Designing a minibinder for a bacterial pyrophosphokinase

A phenylalanine near the end of the target chain is the only aromatic residue in a site otherwise rich in arginines, prolines and small nonpolar side chains. The target is 2-amino-4-hydroxy-6-hydroxymethyldihydropteridine pyrophosphokinase, a folate biosynthesis enzyme, from Gammaproteobacteria. Every structure here, and every verdict on binding, comes from computation rather than measurement.

Target sequence: MSDRPTTVYVGLGSNRLNPVRQMSHALTALGQLPRTRLRAVSAYYVSAPVGCRAQAPFVNAVAALETALRPMTLLRALQRIERQQGRRRGRKRWGPRPLDLDLLLYAGQRIRTVRLQVPHPRLLQRAFVLRPLCEIAPGIGVPPHRARLRARLRRMGSQPVRRLDFPE

Starting binder, 69 residues: SQEERDDIMGYLKIILAYLKAFKDDLTDEPVRWLEVMIENGLREGGITKRAYRILMRKLKKLVKQFRAQ

A model of the two together, with the target as the first chain:
Amino acid sequence: MSDRPTTVYVGLGSNRLNPVRQMSHALTALGQLPRTRLRAVSAYYVSAPVGCRAQAPFVNAVAALETALRPMTLLRALQRIERQQGRRRGRKRWGPRPLDLDLLLYAGQRIRTVRLQVPHPRLLQRAFVLRPLCEIAPGIGVPPHRARLRARLRRMGSQPVRRLDFPE
Amino acid sequence: SQEERDDIMGYLKIILAYLKAFKDDLTDEPVRWLEVMIENGLREGGITKRAYRILMRKLKKLVKQFRAQ
Repeated sequence: MSDRPTTVYVGLGSNRLNPVRQMSHALTALGQLPRTRLRAVSAYYVSAPVGCRAQAPFVNAVAALETALRPMTLLRALQRIERQQGRRRGRKRWGPRPLDLDLLLYAGQRIRTVRLQVPHPRLLQRAFVLRPLCEIAPGIGVPPHRARLRARLRRMGSQPVRRLDFPE
Repeated sequence: SQEERDDIMGYLKIILAYLKAFKDDLTDEPVRWLEVMIENGLREGGITKRAYRILMRKLKKLVKQFRAQ
């Protein structure tokens, strides 16, 4: 049994309802998880929709948590938050979820089960994850390789991702 | 209301970031993505009808300003 908190990183994304409000609600919910403290949050970033036509832009961020929750317990908690923000009371809504939460890193652990993969398998391929992660954890090493987030971002280069700043 | 103003400001952050990304060649496609975002907000109950009208008006004005550069 361990009461020692561990640093974990969670990716947040939304392009439905009111995306900025969905992100804010998700951050509040993350900070209210048991045995968990919200340590840092990146700026919000916007990226172009992938594919075609009638899609809204995505808003993304990364949060650092200090948590005593074990990886599968944390994953289930994240999934519960996604479901709660996807479920609107009153009218029946069965459309796409307004919020995605991804467990990106759980300290330096490497987890490979049917239900959970950490580091997140597409972490190093997504500028909309890497830019906010690098903002709040610039020296972090992603297993099994060394900490090279800035070099990875330069090699990706052309994915359009922009930081949200005020005032503009 | 304050909540409504906060919602408008959040949408404007996204709009400005996108327009800056395409400032040198602002075609209709990025503008359409932003319109879809505002339309979805209204349709899905994420913003009020008043916020929708304000945001669409501001989007048109900003697009004109960016294209005039």

In the starting model, the binder's first helix lies along target residues that include Asn18, Val20, Val46 and Arg162. Its second helix meets the target's Pro49 to Pro57 loop, as well as Arg16 and Leu17. Each candidate edits the binder and is compared with the best design so far, initially the starting one.

1. How does predicted affinity change on editing leucine 34 to valine and valine 36 to threonine? Prediction: It falls sharply, and both edits are dropped. In the binder's second helix, Leu34 only grazes target Pro57, while Val36 rests against target Ala54, Gln55 and Ala56. The candidate has no reliable modelled pose. Threonine may be too polar for that patch, or valine may support the helix less well than leucine, but the effects cannot be separated.

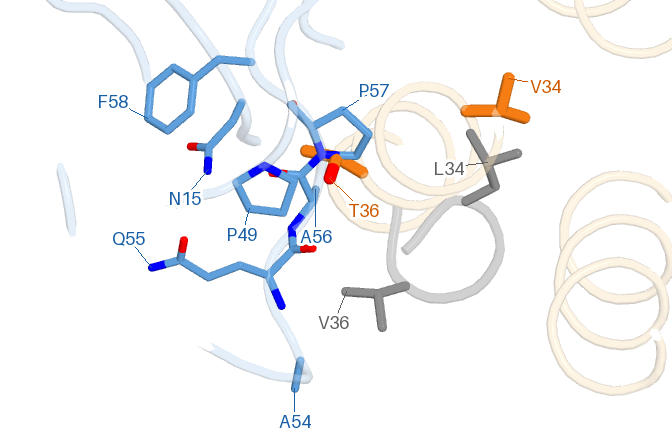
Binder valine 36 to threonine and leucine 34 to valine, overlaid on the earlier pose near target Ala54 to Pro57, with old side chains gray, new ones orange and target residues blue. These views use one predicted model apiece and draw its polar contacts as dashes; the description keeps to bonds found in a majority of the models.

2. Does binding survive methionine 37 to tyrosine and glutamate 44 to phenylalanine intact? Prediction: No, it is expected to weaken. Binder Met37 lies against target Ala56 and Pro57. Binder Glu44, in the same helix, forms a salt bridge with target Arg16 and a hydrogen bond to the backbone of target Leu17. Phenylalanine's side chain can make neither bond, which may explain the loss, though the candidate cannot be placed with confidence and the tyrosine could also contribute.

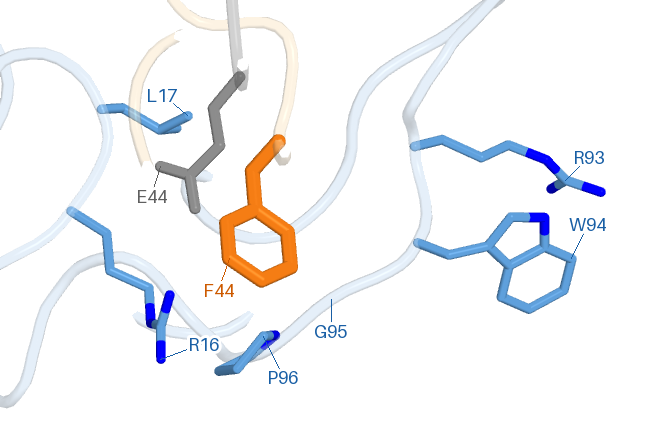
Binder glutamate 44 to phenylalanine, with target Arg16, Leu17 and Arg93 to Pro96.

3. Would you keep or drop a candidate with methionine 9 to phenylalanine and leucine 16 to methionine? Prediction: Either way; modelled binding hardly shifts. Neither of these first-helix positions holds a lasting contact with the target, before or after, so exchanging nonpolar side chains there probably leaves the interface alone. The starting design stays in place.

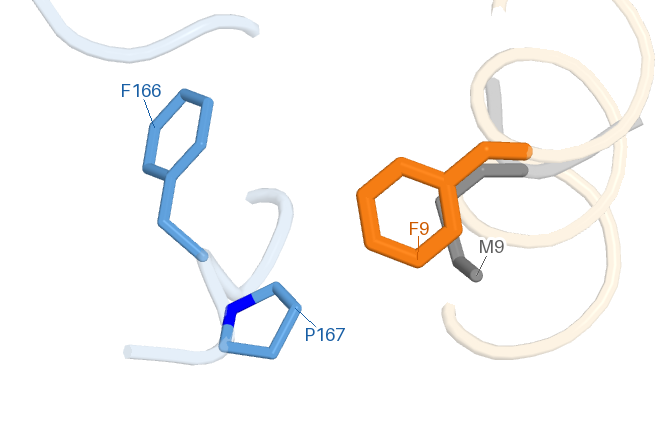
Binder methionine 9 to phenylalanine, with target Phe166 and Pro167.

4. Does glutamate 44 to methionine gain or lose affinity for the target? Prediction: It loses predicted affinity, and no dependable pose emerges. Methionine has roughly glutamate's reach but is uncharged and a poor hydrogen-bond partner. Since this edit comes alone, it suggests that nonpolar bulk cannot replace the bonds to target Arg16 and Leu17.

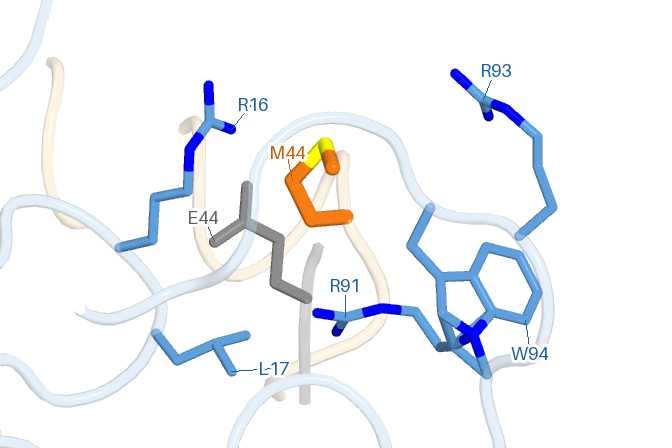
Binder glutamate 44 to methionine, with target Arg16, Leu17, Arg91, Arg93 and Trp94.

5. Is tyrosine 11 to alanine likely to hurt the interaction? Prediction: No, the modelled interaction stays about as strong, and the edit is not carried forward. Tyr11, in the binder's first helix, hydrogen-bonds to the backbone of target Leu17 and leans on target Asn18 and Pro19. With alanine the binder shifts, and its Ala11, Met37 and Ile47 all settle against target Leu17. This new packing may offset what the ring provided.

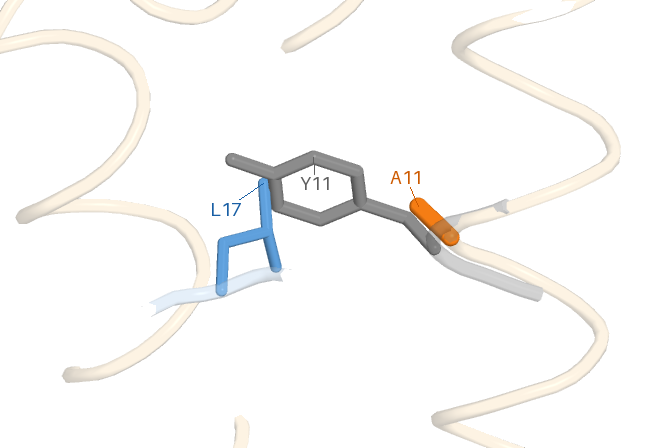
Binder tyrosine 11 to alanine beside target Leu17, with the old binder overlaid on the new pose.

6. What effect does glutamate 44 to aspartate have on affinity? Prediction: No discernible effect is computed, so glutamate stays. The shorter acid keeps the salt bridge with target Arg16 and still touches target Leu17, but loses the backbone hydrogen bond. That bond seems dispensable here while the link to the arginine remains.

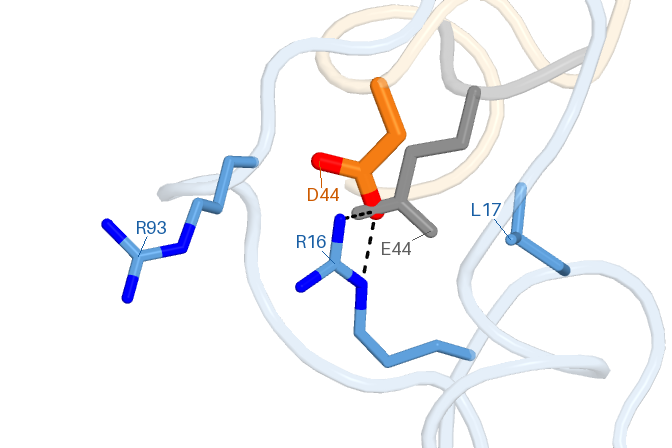
Binder glutamate 44 to aspartate, with target Arg16, Leu17 and Arg93.

7. How does predicted affinity respond to tyrosine 11 to glutamate and lysine 20 to tryptophan? Prediction: It holds steady, and neither edit is adopted. The binder shifts: its Glu11 sits against target Leu17 and Asn18, hydrogen-bonding to the latter's backbone, and its Ile47 reaches target Leu17. Further along the first helix, binder Lys20 only brushes target Arg162, and tryptophan finds no stable partner. Position 11 again appears adaptable.

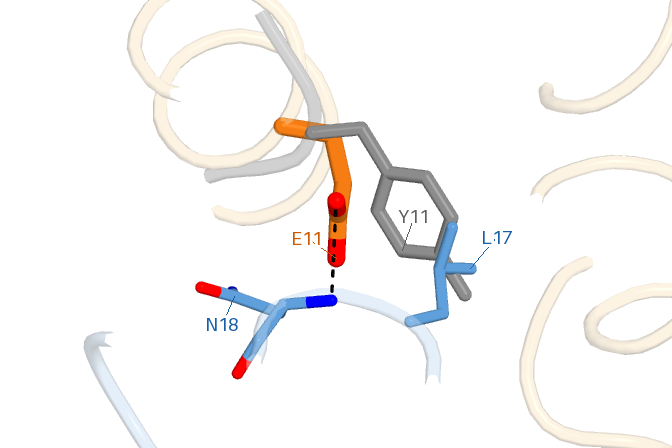
Binder tyrosine 11 to glutamate beside target Leu17 and Asn18, with the old binder overlaid on the new pose.

8. Does binding come through glycine 10 to aspartate and alanine 21 to aspartate intact? Prediction: Yes, and it is predicted to improve, making this the best design so far. Both edits lie in the binder's first helix. Gly10 scarcely reaches target Val20, whereas Asp10 packs against it and hydrogen-bonds to target Asn18. Binder Asp21 keeps alanine's contact with target Arg162 and adds a salt bridge, and binder Lys20 now rests on that arginine too. Both acids find complementary partners, so either or both may supply the gain.

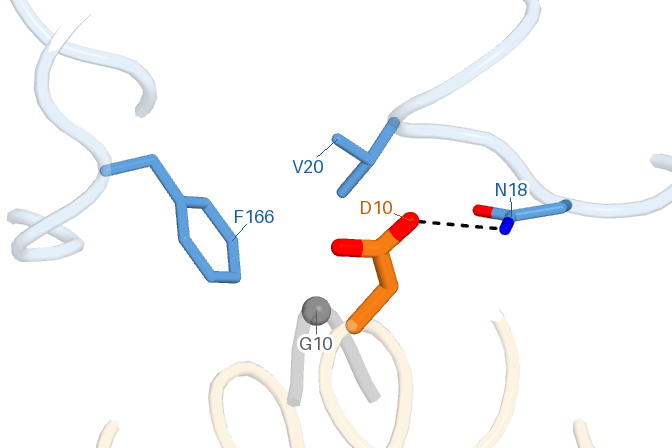
Binder glycine 10 to aspartate, with target Asn18, Val20 and Phe166.

9. Would you keep or drop lysine 20 to isoleucine? Prediction: Drop it; predicted binding suffers badly, with no trustworthy pose. Binder Lys20 now lies along target Arg162, and a short, branched side chain may fit there less well than a flexible one. Tryptophan was tolerated in candidate 7, but alongside another edit and before this contact tightened, so the explanation is tentative.

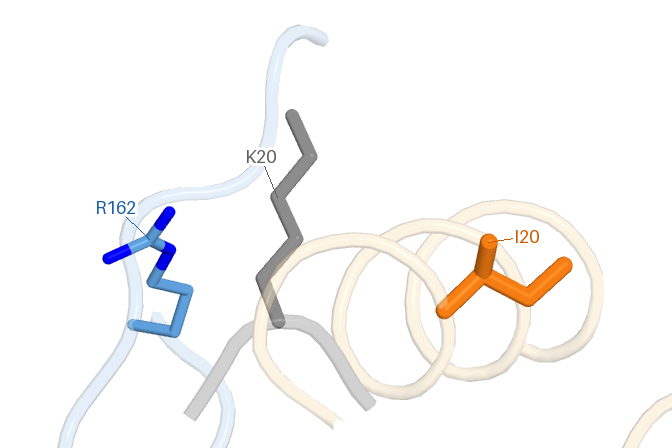
Binder lysine 20 to isoleucine, overlaid on the earlier pose beside target Arg162.

10. Does glutamate 44 to serine gain or lose affinity against the best design so far? Prediction: It loses a great deal of computed affinity, and its placement is uncertain. Serine is polar, but it has no charge and is probably too short to replace glutamate's bonds to target Arg16 and the Leu17 backbone. Polarity alone seems insufficient.

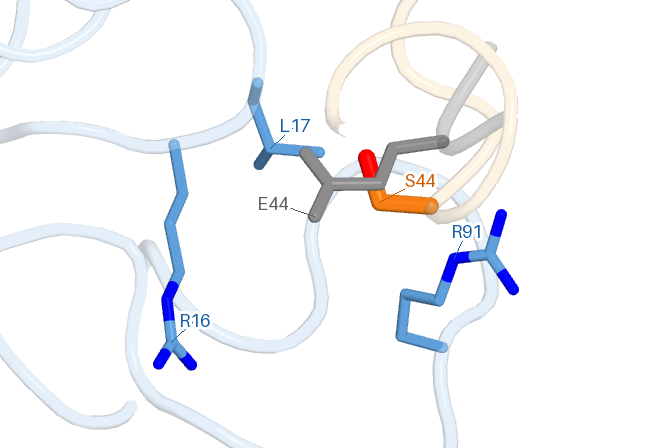
Binder glutamate 44 to serine, with target Arg16, Leu17 and Arg91.

11. Are leucine 34 to isoleucine and valine 36 to alanine likely to hurt the interaction? Prediction: Yes, the pair is expected to hurt it. Binder Ile34 skims target Pro57 just as leucine does. Binder Val36 packs against target Gln55 and Ala56, whereas alanine hardly reaches target Ala54 and Ala56. Lost packing at position 36 is a plausible cause, although an effect of Ile34 on the helix cannot be excluded.

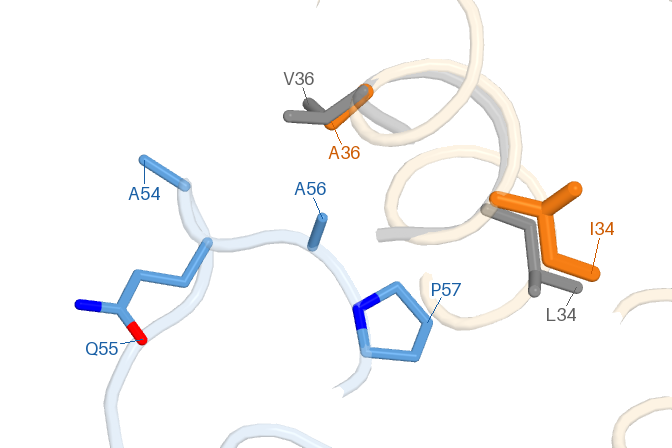
Binder valine 36 to alanine and leucine 34 to isoleucine, with target Ala54, Gln55, Ala56 and Pro57.

12. What do aspartate 21 to lysine and glutamate 44 to arginine do to affinity? Prediction: Modelled affinity decreases steeply, and no convincing pose is found. The two binder acids form salt bridges with target Arg162 and Arg16, respectively. Reversing both charges would turn attraction into repulsion, though the share due to each edit is unknown.

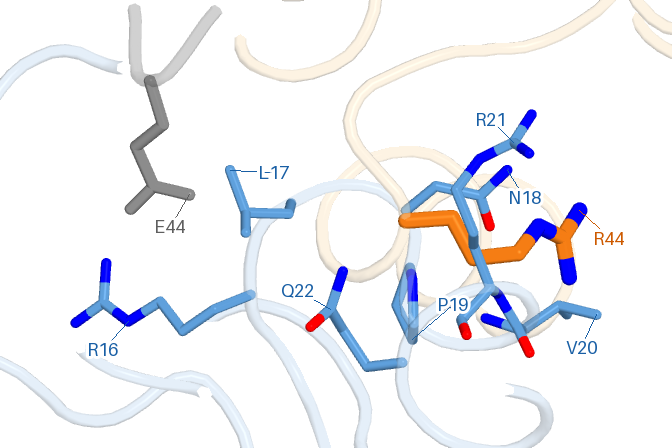
Binder glutamate 44 to arginine, overlaid on the earlier pose near target Arg16 to Gln22.

13. How does predicted affinity change with aspartate 21 to glutamate and glycine 45 to asparagine? Prediction: It holds steady, so the design from candidate 8 stands. Binder Glu21 preserves the salt bridge with target Arg162 and extends to target Pro160. Position 45, in a binder loop, makes no persistent contact with either residue in place. Binder Tyr18, Phe22 and Val36 pick up target Ser47, Pro160 and Ala54, respectively, yet these additions bring no clear benefit.

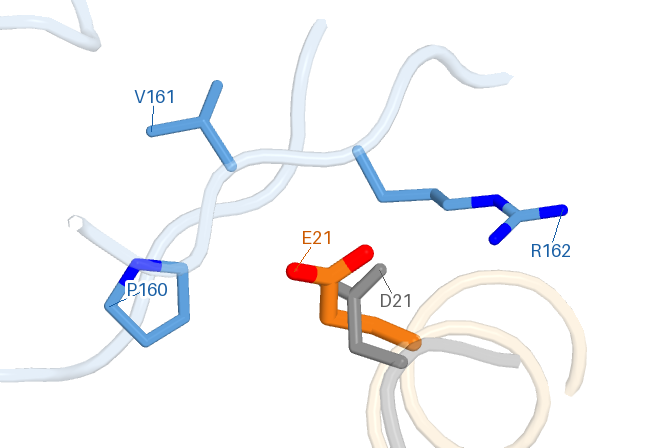
Binder aspartate 21 to glutamate, with target Pro160, Val161 and Arg162.

14. Does binding survive tryptophan 33 to glutamine intact? Prediction: Yes, and the computed improvement is large; this becomes the best design so far. Trp33, in the binder's second helix, sits against target Pro49 and Ala54. Glutamine keeps the Pro49 contact and exchanges Ala54 for target Gln55 and Pro57, while binder Ala17 meets target Leu164. The slimmer, flexible side chain may follow this loop more closely and let the whole binder seat better.

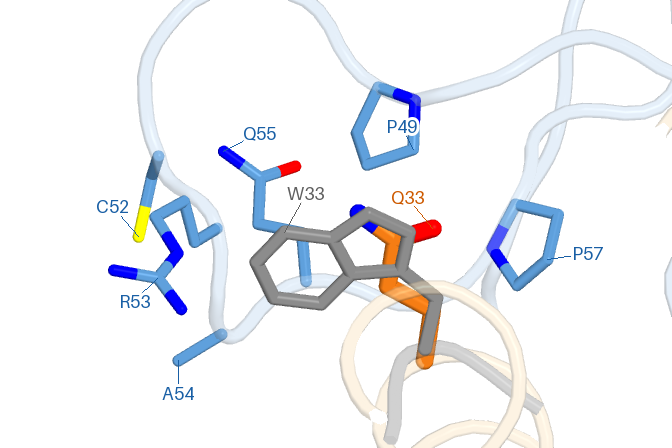
Binder tryptophan 33 to glutamine, with target Pro49, Cys52 to Gln55, and Pro57.

15. Would you keep or drop asparagine 40 to proline? Prediction: Drop it; binding is predicted to suffer. Binder Asn40 lightly touches target Asn15, Arg16 and Ala56, and proline loses these contacts. Binder Tyr11 and Glu44 also lose their hydrogen bonds to the target's Leu17 backbone. New contacts, including a salt bridge from binder Glu3 to target Arg21, apparently fail to compensate. Proline lacks a backbone amide hydrogen and may distort the second helix one turn before Glu44.

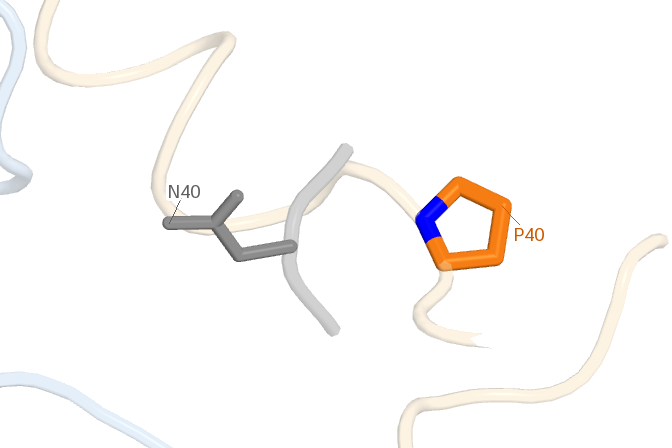
Binder asparagine 40 to proline, with the old binder overlaid on the new pose.

16. Does a candidate with aspartate 21 to leucine and valine 36 to isoleucine gain or lose affinity? Prediction: It gains predicted affinity and becomes the best design so far. Binder Leu21 gives up the salt bridge with target Arg162 but lies across Pro160, Val161 and Arg162. Binder Ile36 adds target Ala54 to valine's contacts with Gln55 and Ala56. Binder Gln33 now hydrogen-bonds to the backbone of target Arg53, and binder Lys20 pairs with target Asp165, despite sitting near the like charge of Arg162. Broader nonpolar packing may outweigh the lost bridge, but neither edit is tested alone.

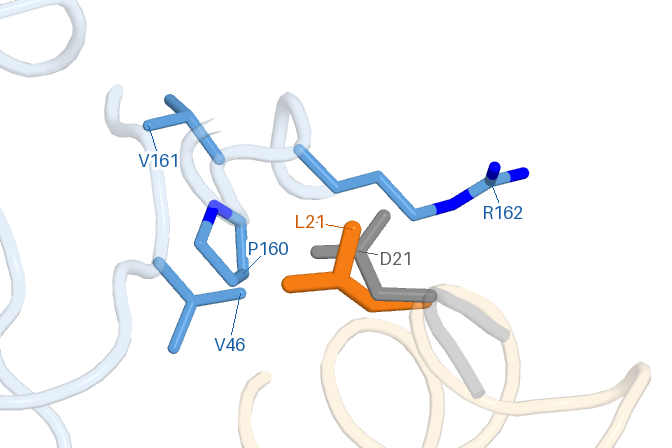
Binder aspartate 21 to leucine, with target Val46, Pro160, Val161 and Arg162.

17. Is glutamate 44 to histidine likely to hurt the interaction? Prediction: No, its modelled strength stays about the same, and glutamate is retained. Histidine gives up the salt bridge with target Arg16 and the bond to the target's Leu17 backbone, but hydrogen-bonds to Arg16 instead. In this design, then, a negative charge appears optional if the side chain can still bond to the arginine.

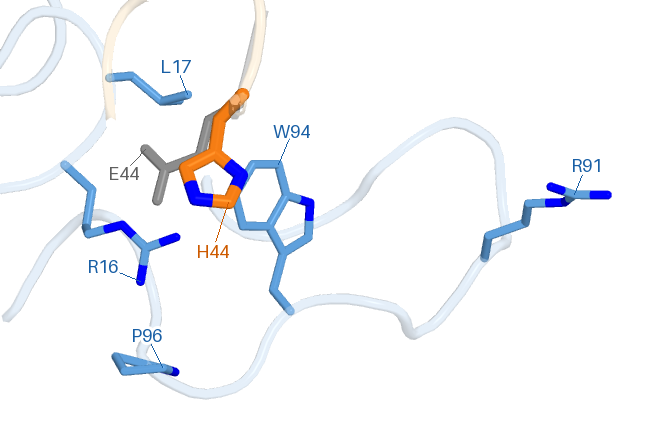
Binder glutamate 44 to histidine, with target Arg16, Leu17, Arg91, Trp94 and Pro96.

The overall best is candidate 16, which has a confidently modelled interface and is predicted to bind far better than the start. It carries glycine 10 to aspartate, alanine 21 to leucine (by way of aspartate), tryptophan 33 to glutamine and valine 36 to isoleucine.

Final binder: SQEERDDIMDYLKIILAYLKLFKDDLTDEPVRQLEIMIENGLREGGITKRAYRILMRKLKKLVKQFRAQ

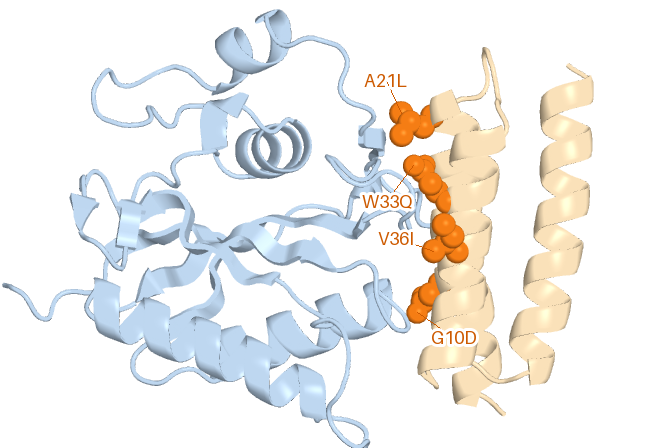
The final complex, with the target pale blue, the binder pale orange and side chains that differ from the start as orange spheres.

On the binder's second helix, the predictions favor glutamine over tryptophan at position 33, beside target Pro49 and Pro57; this is the only gain traced to a single edit. At position 44 they favor a side chain that can bond to target Arg16, whether glutamate, aspartate or histidine. Paired edits suggest a branched nonpolar residue at position 36, covering target Ala54 to Ala56.

On the first helix, the favored designs have aspartate at binder position 10 facing target Asn18, lysine at 20 near target Asp165, and leucine at 21 across target Pro160 to Arg162, where an acid also serves. Binder Ile14 and Tyr18, never edited, pack against target residues including Val20, Val59, Val46 and Pro57. Binder position 11 tolerates varied side chains, and positions 9, 16 and 45 appear to contribute little to the interface.

The predictions argue against methionine or serine at binder position 44, isoleucine at 20 and proline at 40. With less certainty, because the edits come in pairs, they also disfavor aromatic replacements at 37 and 44, shrinking 34 or 36, making 36 polar, and placing positive charges at 21 and 44 opposite the target's arginines.